# Side-chain swaps in a nanobody against tryptophan synthase subunit beta

The target was tryptophan synthase subunit beta from Cellvibrio, possibly a single domain of it.

Target sequence: MVYVERDQQQRLLRVSYEPFEGMNEVLAIESPELHDWLKTKEEVKARLDSLNSSDLELVRVLEDVVIVLVDRGVIQYTDLPEAARTKLDQRAIARADLEGLTHEVDVKP

Starting nanobody, numbered sequentially: QVQLQESGGGLVQPGGSLRLSCAASGDNVVVRNLGWYRQSPGKQRELVATIILFHITKHVYSVKGRFTISRENAKNAWYLQMNSLKPEDTGVYYCHAKHVFNPDSWGQGTQVTVSS

Structure prediction before any mutation:
């Protein structure tokens, strides 16, 4: 069973396996209402994950554009502000690590 | 497609030096990350050194202070300077690149042998 708090419209506001302050009802785990509430939370999370993935793709495009411009001599990497270079460096290292290009890990000081 | 060609391998005594070169050729060559790998007898191919985003260099721990990776900015070429060579550095050395416009590419390999 789970402990719940309902809002003024009798909708599930909070659900917990442990008693908590503000709880006002107990539901069975097999309750249809609890199942629907959990499904809605999963759907919201999936939408947020999709948006985050799109933002990551846009940042990758920006990195590649900078690489092309520097490679073709349109700009020098040092033409970019220090803050921008720091962010690009951090992302490039993370991207290389995910791609398996760097196996050296300094796990100790 | 991009072709990579290594050169500079050979036989050297312990404590000696070699300089490996990699030249990239092909259409629309824009290198994102580049590096050197090696394969010792009976072992898996391993990363030796890499340059990420024009200037970020990393070296595997066993070659730190002895090997230096570098890139010639106006050329599609990069190098591995290998100093204080040891018998355990023996193996086939491959250059590797990840590209903006092309699939990953590998060189054919060049043999480095460190022996008395």
């Amino acid at each position: 069973m789970v402990y719940v708090e309902r809002d003024q419209q009798q909708r599930l506001l909070r659900v917990s396996y442990e008693p908590f302050e503000g709880m006002n009802e107990v539901l069975a785990i097999e309750s249809p209402e609890l199942h629907d509430w959990l499904k809605t939370k999963e759907e919201v999370k999936a939408r947020l994950d999709s948006l985050n993935s799109s933002d990551l793709e846009l940042v990758r495009v920006l990195e590649d554009v900078v690489i092309v411009l520097v490679d073709r001599g349109v700009i020098q990497y040092t033409d970019l502000p220090e803050a921008a270079r720091t962010k690009l460096d951090q992302r490039a290292i993370a991207r290389a690590d995910l791609e398996g290009l760097t196996h050296e890990v300094d796990v100790k000081p | 497609q991009v072709q990579l060609q290594e050169s500079g391998g050979g036989l050297v005594q312990p404590g000696g030096s070699l300089r490996l070169s990699c030249a990239a050729s092909g259409d629309n060559v824009v290198v994102r990350n580049l590096g050197w790998y090696r394969q010792s007898p009976g072992k898996q191919r391993e990363l030796v050194a890499t340059i990420i985003l024009f200037h970020i260099t990393k070296h595997v721990y066993s070659v730190k202070g002895r090997f230096t990776i570098s890139r010639e900015n106006a050329k599609n070429a990069w190098y591995l300077q290998m100093n204080s060579l040891k018998p355990e550095d023996t193996g086939v050395y491959y250059c590797h690149a990840k590209h903006v416009f092309n699939p990953d590419s590998w060189g054919q390999g060049t043999q480095v042998t460190v022996s008395s």

All structures and binding changes described here were computed, not measured in the lab.

## Variant 1

The starting binder, the first template, received Asn28 to Lys, Lys58 to Tyr and Val100 to Pro. On the target, Asn28 had hydrogen-bonded to Arg72, Lys58 had touched Thr102, and Val100 had rested on Asp64, Ile67 and Val68.

These swaps seemed to hurt predicted binding. Tyr58 hydrogen-bonded to the target's backbone, but Lys28 put a positive charge beside Arg72 and Pro100 kept only Asp64. Repulsion and lost packing may both have contributed.

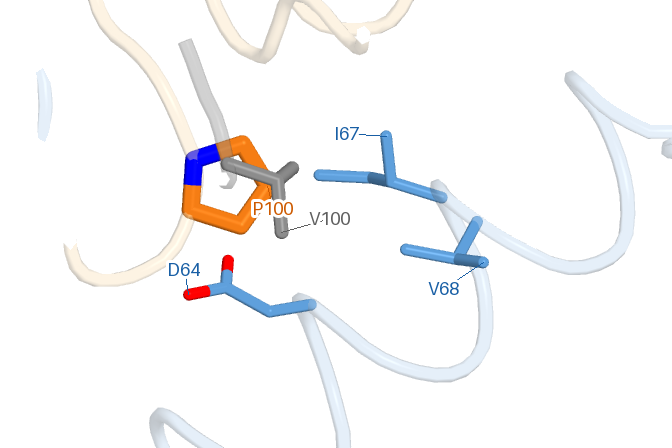
Val100 to Pro, with the old side chain gray, the new one orange, and target Asp64, Ile67 and Val68 blue. In every panel, a dashed line is a polar contact in that particular model; a bond that most other predictions lack is treated as absent in the text.

## Variant 2

Lys58 to Ile and Val100 to Ile came with Lys98 to Phe, in CDR3, where lysine had touched target Glu99 and Leu101.

Against the template, predicted binding was judged equivalent, and the template stayed. Each new side chain met the same partners as its predecessor, so the added hydrophobicity apparently found little new to cover.

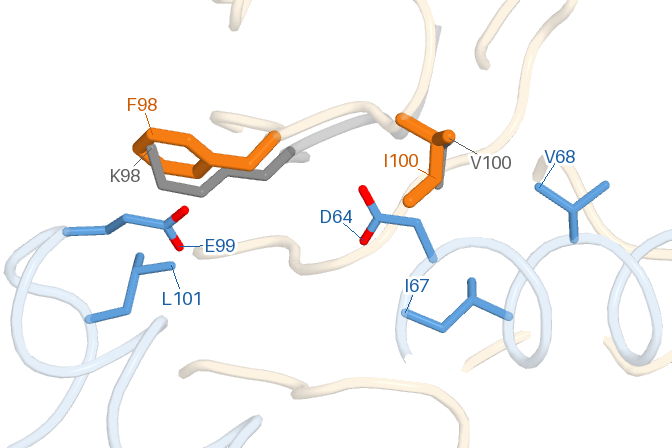
Val100 to Ile and Lys98 to Phe, with target Asp64, Ile67, Val68, Glu99 and Leu101.

## Variant 3

Three swaps fell in CDR2: Thr50 to Leu, Phe54 to Ile and Lys58 to Ile. Thr50 had grazed target Leu101 and Thr102, while Phe54 had lain against Ile67, Val70 and Tyr77.

Predicted binding improved, and this variant became the template. Ile54 kept those partners. Ile58 now met the target's strand residues Val105 and Val107, a plausible hydrophobic gain, and binder Arg32 traded its salt bridge with target Glu99 for one with Asp64. Ile58 had not reached the valines in variant 2, so the accompanying swaps probably mattered.

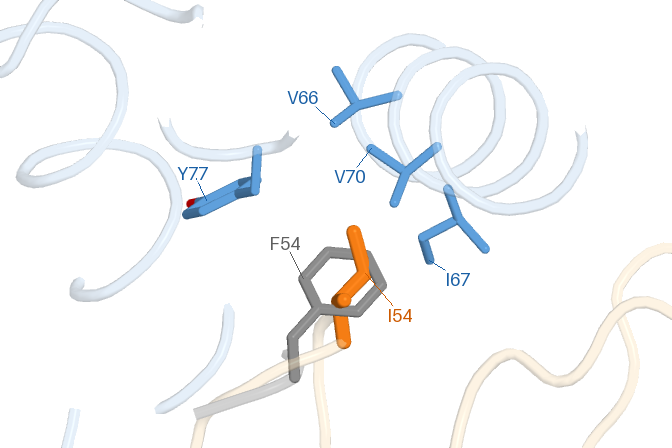
Phe54 to Ile, with target Val66, Ile67, Val70 and Tyr77.

## Variant 4

Next came Leu53 to Phe, Ile58 to Leu and His99 to Pro. Leu53 had sat among the target's helices, touching Glu63, Ile67, Tyr77, Leu88 and Ala92. Ile58 had covered the strand valines, and His99 had no steady partner.

The swaps strengthened predicted binding, and all three entered the template. Their partners were unchanged, so the contacts did not explain the gain. The phenyl ring may have filled its largely hydrophobic pocket more fully.

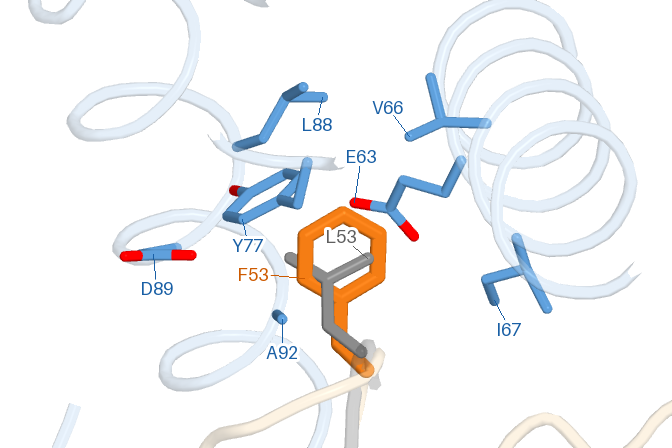
Leu53 to Phe, with target Glu63, Ile67, Tyr77, Leu88 and Ala92.

## Variant 5

This variant carried Ile56 to Pro, Leu58 to Val and Val100 to Ser. In the template, Ile56 had touched target Asp89, Ile93 and Pro109, and Val100 only Asp64.

What the swaps did was greatly reduce predicted binding. Ser100 hydrogen-bonded to Asp64, but Pro56 kept only Ile93 and the shorter Val58 lost Val107. Thinner packing along CDR2 was a likely cause.

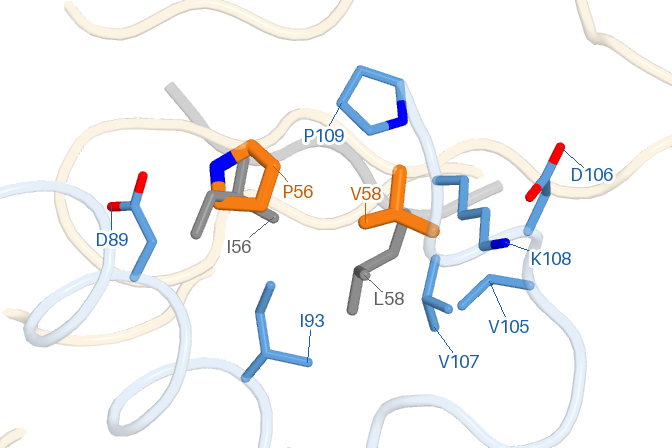
Ile56 to Pro and Leu58 to Val, with target Asp89, Ile93, Val105, Val107 and Pro109.

## Variant 6

Ile56 to Leu and Leu58 to Tyr were joined by His59 to Glu. His59 had formed a backbone-to-backbone hydrogen bond with target Asp106.

The combination seemed to hurt predicted binding badly. Leu56 lost Pro109, Tyr58 left the valines, and the backbone bond disappeared. Tyrosine's bulk, or glutamate's charge near Asp106, may have dislodged the target's strand.

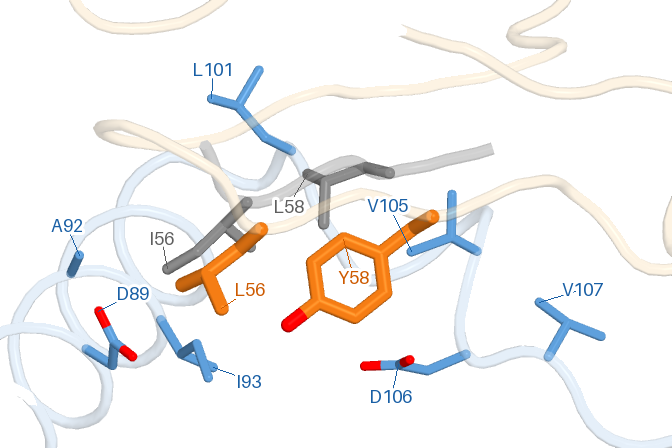
Ile56 to Leu and Leu58 to Tyr, with target Asp89, Ile93, Val105 and Val107.

## Variant 7

The swaps were Arg32 to Ser, Phe53 to Leu and Ile54 to Gln. Arg32, in CDR1, had paired with target Asp64 and leaned on Ile67, which Phe53 and Ile54 also touched.

Predicted binding was judged far worse than the template's. Ser32 lost the salt bridge, Leu53 and Gln54 both lost Tyr77, and Gln54 also left Val70. A polar amide probably suited this hydrophobic patch poorly.

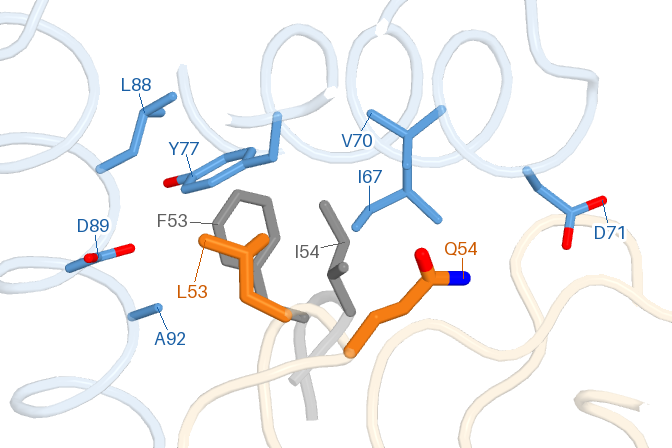
Phe53 to Leu and Ile54 to Gln, with target Ile67, Val70, Tyr77, Leu88 and Ala92.

## Variant 8

Val29 to Arg and Val30 to Pro accompanied Phe53 to Ala. Val29 had brushed target Asp71, Val30 had rested on Val68 and Asp71, and Phe53 had occupied the pocket.

Predicted binding worsened sharply. Pro30 kept its partners and added Arg72, which Arg29 only grazed. Ala53 scarcely reached Ile67 and Ala92, so an emptied pocket was the likeliest explanation.

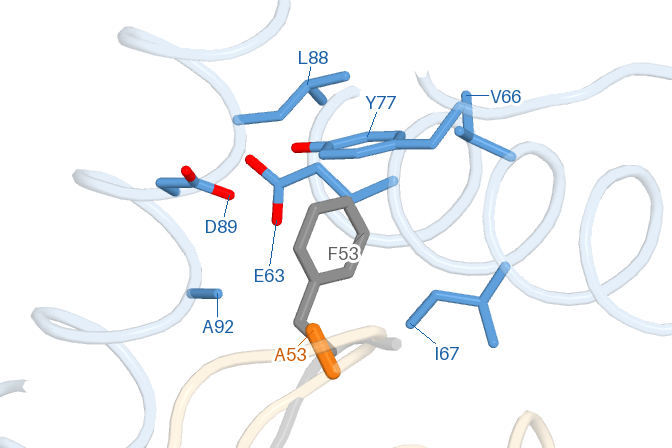
Phe53 to Ala, with target Glu63, Ile67, Tyr77, Leu88 and Ala92.

## Variant 9

Val29 to Gly, Arg32 to Tyr and Phe53 to Trp altered the light touch on target Asp71, the Asp64 salt bridge and the pocket ring, respectively.

The swaps left predicted binding about unchanged, and the template stayed. Gly29 had no steady partner, and Tyr32 hydrogen-bonded to Asp64. Trp53 kept the pocket contacts, added Val66, and hydrogen-bonded to Tyr77 and Asp89. The pocket apparently accepted a larger ring, whose gains may have offset the lost salt bridge.

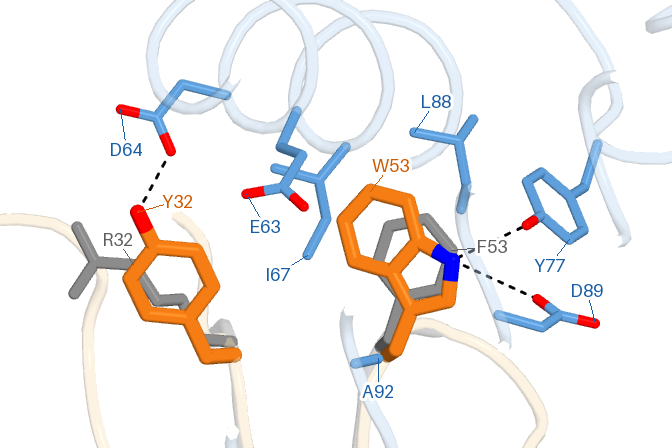
Phe53 to Trp and Arg32 to Tyr, with target Asp64, Ile67, Tyr77 and Asp89.

## Variant 10

Phe53 to Leu, Ile54 to Phe and Leu58 to Lys restored starting residues at positions that had covered the target's helices and strand valines.

Their effect was to cut predicted binding steeply. Leu53 and Phe54 kept most helix contacts, but Lys58 left the valines, and binder Thr57 lost its backbone bond to target Lys108. A charged side chain probably could not hold the strand in place.

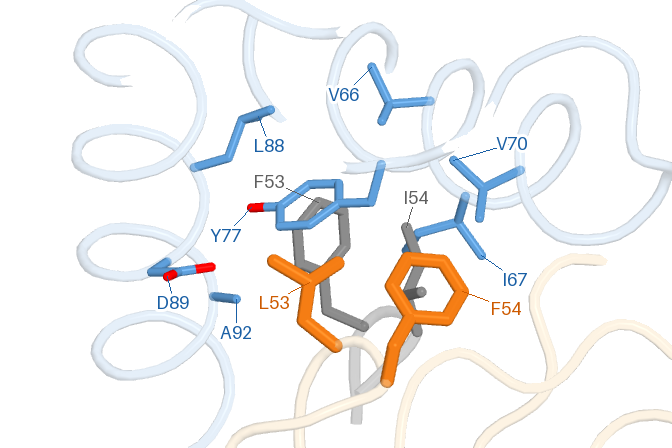
Phe53 to Leu and Ile54 to Phe, with target Ile67, Val70, Tyr77, Leu88 and Ala92.

## Variant 11

Val30 to Thr, at the contact with target Val68 and Asp71, came with Phe53 to Ile and Leu58 to Gln.

This set seemed very damaging to predicted binding. Thr30 gained a hydrogen bond to Asp71, but Ile53 lost Glu63 and Gln58 left the valines. Binder Thr57 again parted from target Lys108, suggesting that a neutral polar residue at 58 served no better than lysine.

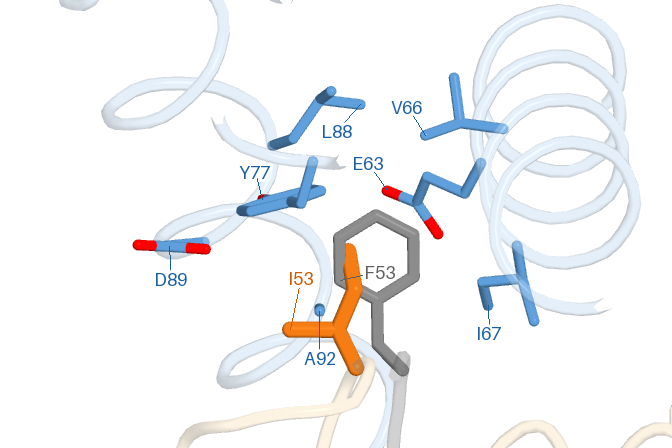
Phe53 to Ile, with target Glu63, Ile67, Tyr77, Leu88 and Ala92.

## Variant 12

Ile54 to Phe and Leu58 to Lys recurred, now with Lys98 to Arg. Lys98 had no steady partner in the template.

Predicted binding was judged worse. Phe54 kept its partners, while Lys58 again left the valines. The drop was smaller than in variant 10, perhaps because Phe53 remained, or because Arg98 formed a salt bridge with target Glu99.

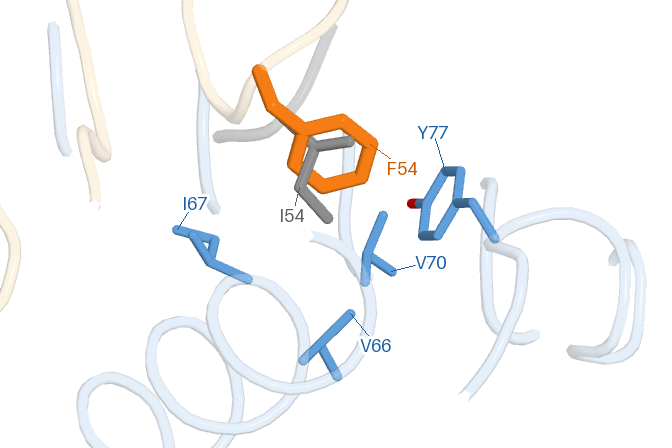
Ile54 to Phe, with target Val66, Ile67, Val70 and Tyr77.

## Variant 13

Val30 to Ile, Arg32 to Lys and Phe53 to Met changed residues that had touched target Val68, Asp64 and the pocket, respectively.

Predicted binding fell steeply. Ile30 kept its partners, and Lys32 paired with Glu63 and Asp64 but lay near the like-charged Arg95. Met53 lost Tyr77 and Leu88, suggesting that a flexible chain replaced the ring poorly.

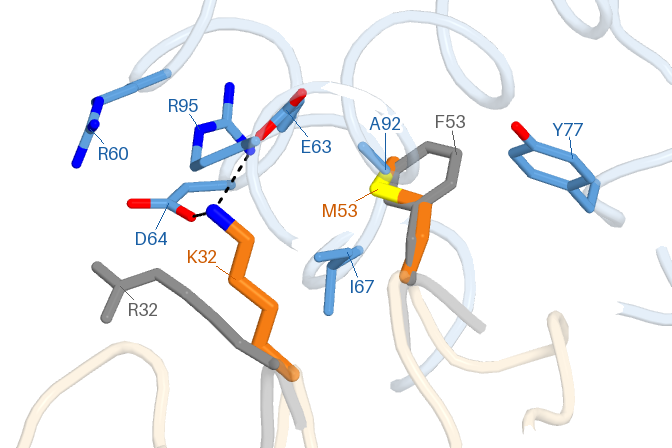
Phe53 to Met and Arg32 to Lys, with target Glu63, Asp64, Ile67, Tyr77 and Arg95.

## Variant 14

The swaps were Asn28 to Ser, Phe53 to His and Val100 to Lys. Asn28 had bonded to target Arg72, and Phe53 and Val100 had touched the pocket and Asp64.

They weakened predicted binding. Ser28 kept the hydrogen bond, and Lys100 paired with Asp64 as binder Arg32 let go of it. His53 hydrogen-bonded to Tyr77 but lost Glu63 and Ile67, so the smaller, polar ring may have been only a partial substitute.

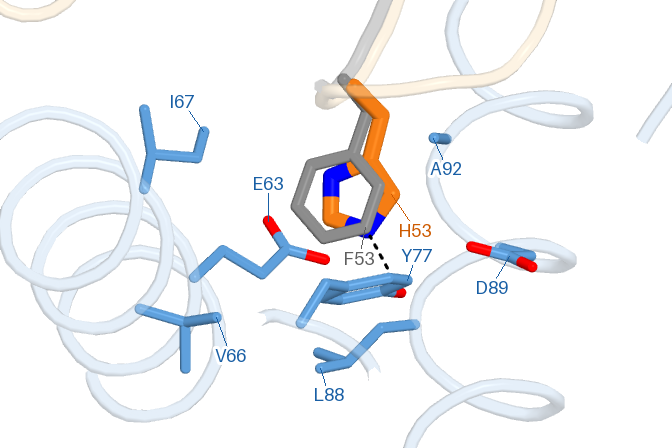
Phe53 to His, with target Glu63, Ile67, Tyr77, Leu88 and Asp89.

## Variant 15

Val31 to Ser, Ile54 to Thr and Leu58 to Lys replaced hydrophobic residues with polar ones. Val31 had only brushed target Ile67, while the others had covered the helix patch and strand valines.

The result was a large loss of predicted binding. Ser31 still grazed Ile67, Thr54 kept only Val70, and Lys58 turned to target Asp97. That salt bridge apparently could not replace the lost packing.

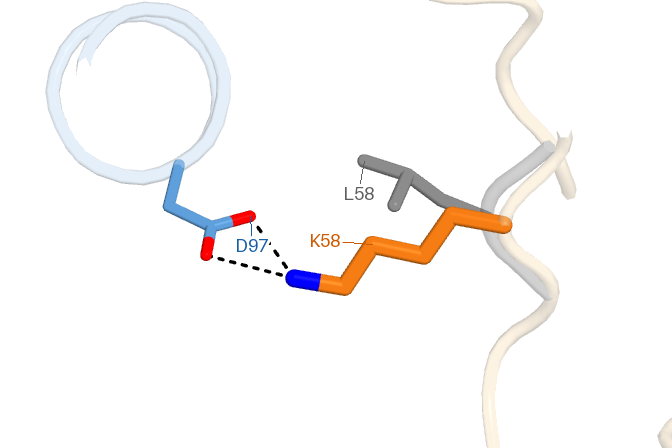
Leu58 to Lys, with target Asp97 and the old binder laid onto the new pose.

## Variant 16

Leu58 to Val and Val100 to Lys came with Phe101 to Glu. Binder Phe101 had rested on target Val68.

These swaps seemed to hurt predicted binding severely. Lys100 paired with Asp64, but Glu101 had no steady partner and Val58 again missed Val107. Both hydrophobic losses may have contributed.

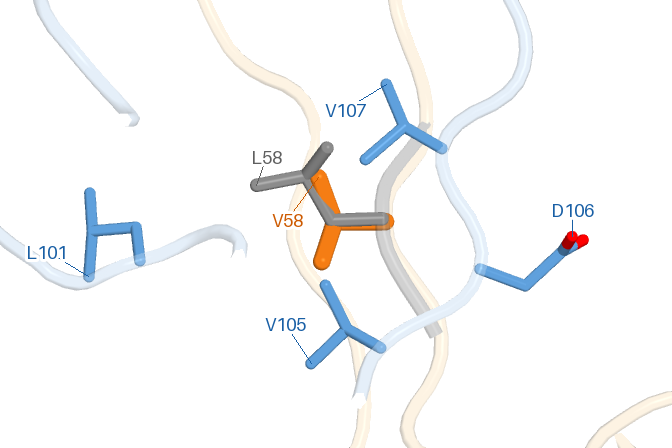
Leu58 to Val, with target Leu101, Val105, Asp106 and Val107.

## Variant 17

Phe53 to Pro, Ile54 to Val and Leu58 to Phe reshaped the CDR2 contacts with the target's helices and strand.

Predicted binding was judged far worse, and the pose shifted. Pro53 kept only Ile67, Val54 only Tyr77, and Phe58 moved to Ile93. Hydrophobicity without the matching shape appeared insufficient.

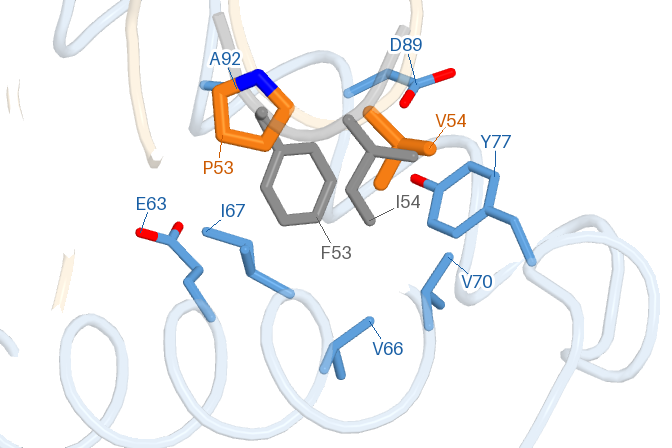
Phe53 to Pro and Ile54 to Val, with target Ile67, Val70, Tyr77 and Ala92.

## Variant 18

Ile52 to Ser and His55 to Leu accompanied His59 to Glu. Ile52 had grazed target Ala92, Ile93 and Ala96. His55 had touched Tyr77 and Pro109 and hydrogen-bonded to Asp89, while His59 had bonded to the Asp106 backbone.

Predicted binding worsened greatly, and the binder shifted. Ser52 only brushed Ala92, and neither Leu55 nor Glu59 found a steady partner. Leucine's inability to bond with Asp89 was one plausible cause.

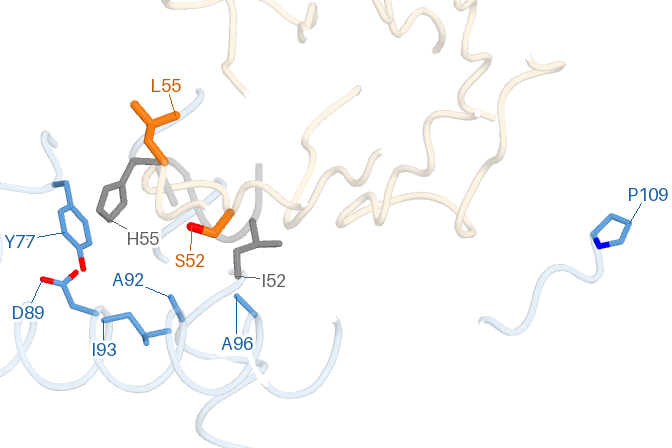
His55 to Leu and Ile52 to Ser, with target Tyr77, Asp89, Ala92, Ile93 and Pro109.

## What the predictions favored

Variant 4 was the best overall, with a confidently modelled interface and far better predicted binding than the start. It carried Thr50 to Leu, Leu53 to Phe, Phe54 to Ile, Lys58 to Leu and His99 to Pro.

Final sequence: QVQLQESGGGLVQPGGSLRLSCAASGDNVVVRNLGWYRQSPGKQRELVALIIFIHITLHVYSVKGRFTISRENAKNAWYLQMNSLKPEDTGVYYCHAKPVFNPDSWGQGTQVTVSS

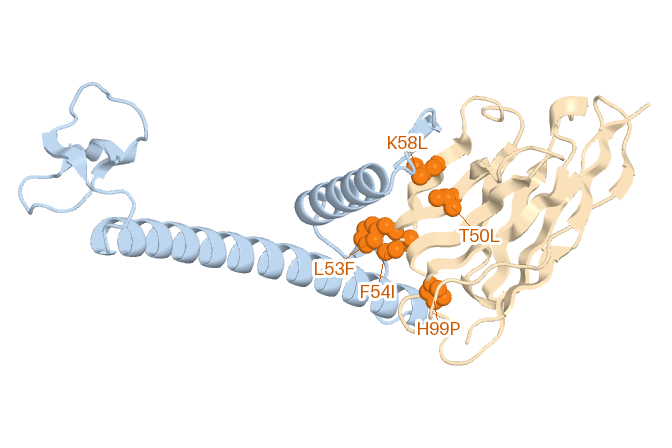
The final complex, with the target pale blue, the binder pale orange, and side chains that differ from the start as orange spheres.

No swap was tested alone, so these preferences are inferences. CDR2 carried most of the interface. The predictions favored a large aromatic at binder position 53, Phe or possibly Trp, in the pocket lined by target Ile67, Tyr77, Leu88 and Ala92. Beside it they favored Ile54 against Val70, His55 bonded to Asp89, and Ile56 on Ile93 and Pro109.

At binder position 58 they favored Leu or Ile over target Val105 and Val107. In the best design, binder residues 57, 59 and 61 also formed backbone hydrogen bonds with target Lys108, Asp106 and Glu104. At the edges, binder Asn28 met Arg72, Arg32 met Asp64, and Val30 and Phe101 covered Val68.

The predictions argued against small or non-aromatic residues at 53, polar ones at 54, and shorter, polar or aromatic ones at 58. Glu59 and Lys28, each near a like charge on the target, also looked best avoided. New salt bridges never rescued predicted binding in a variant that had lost its central hydrophobic packing.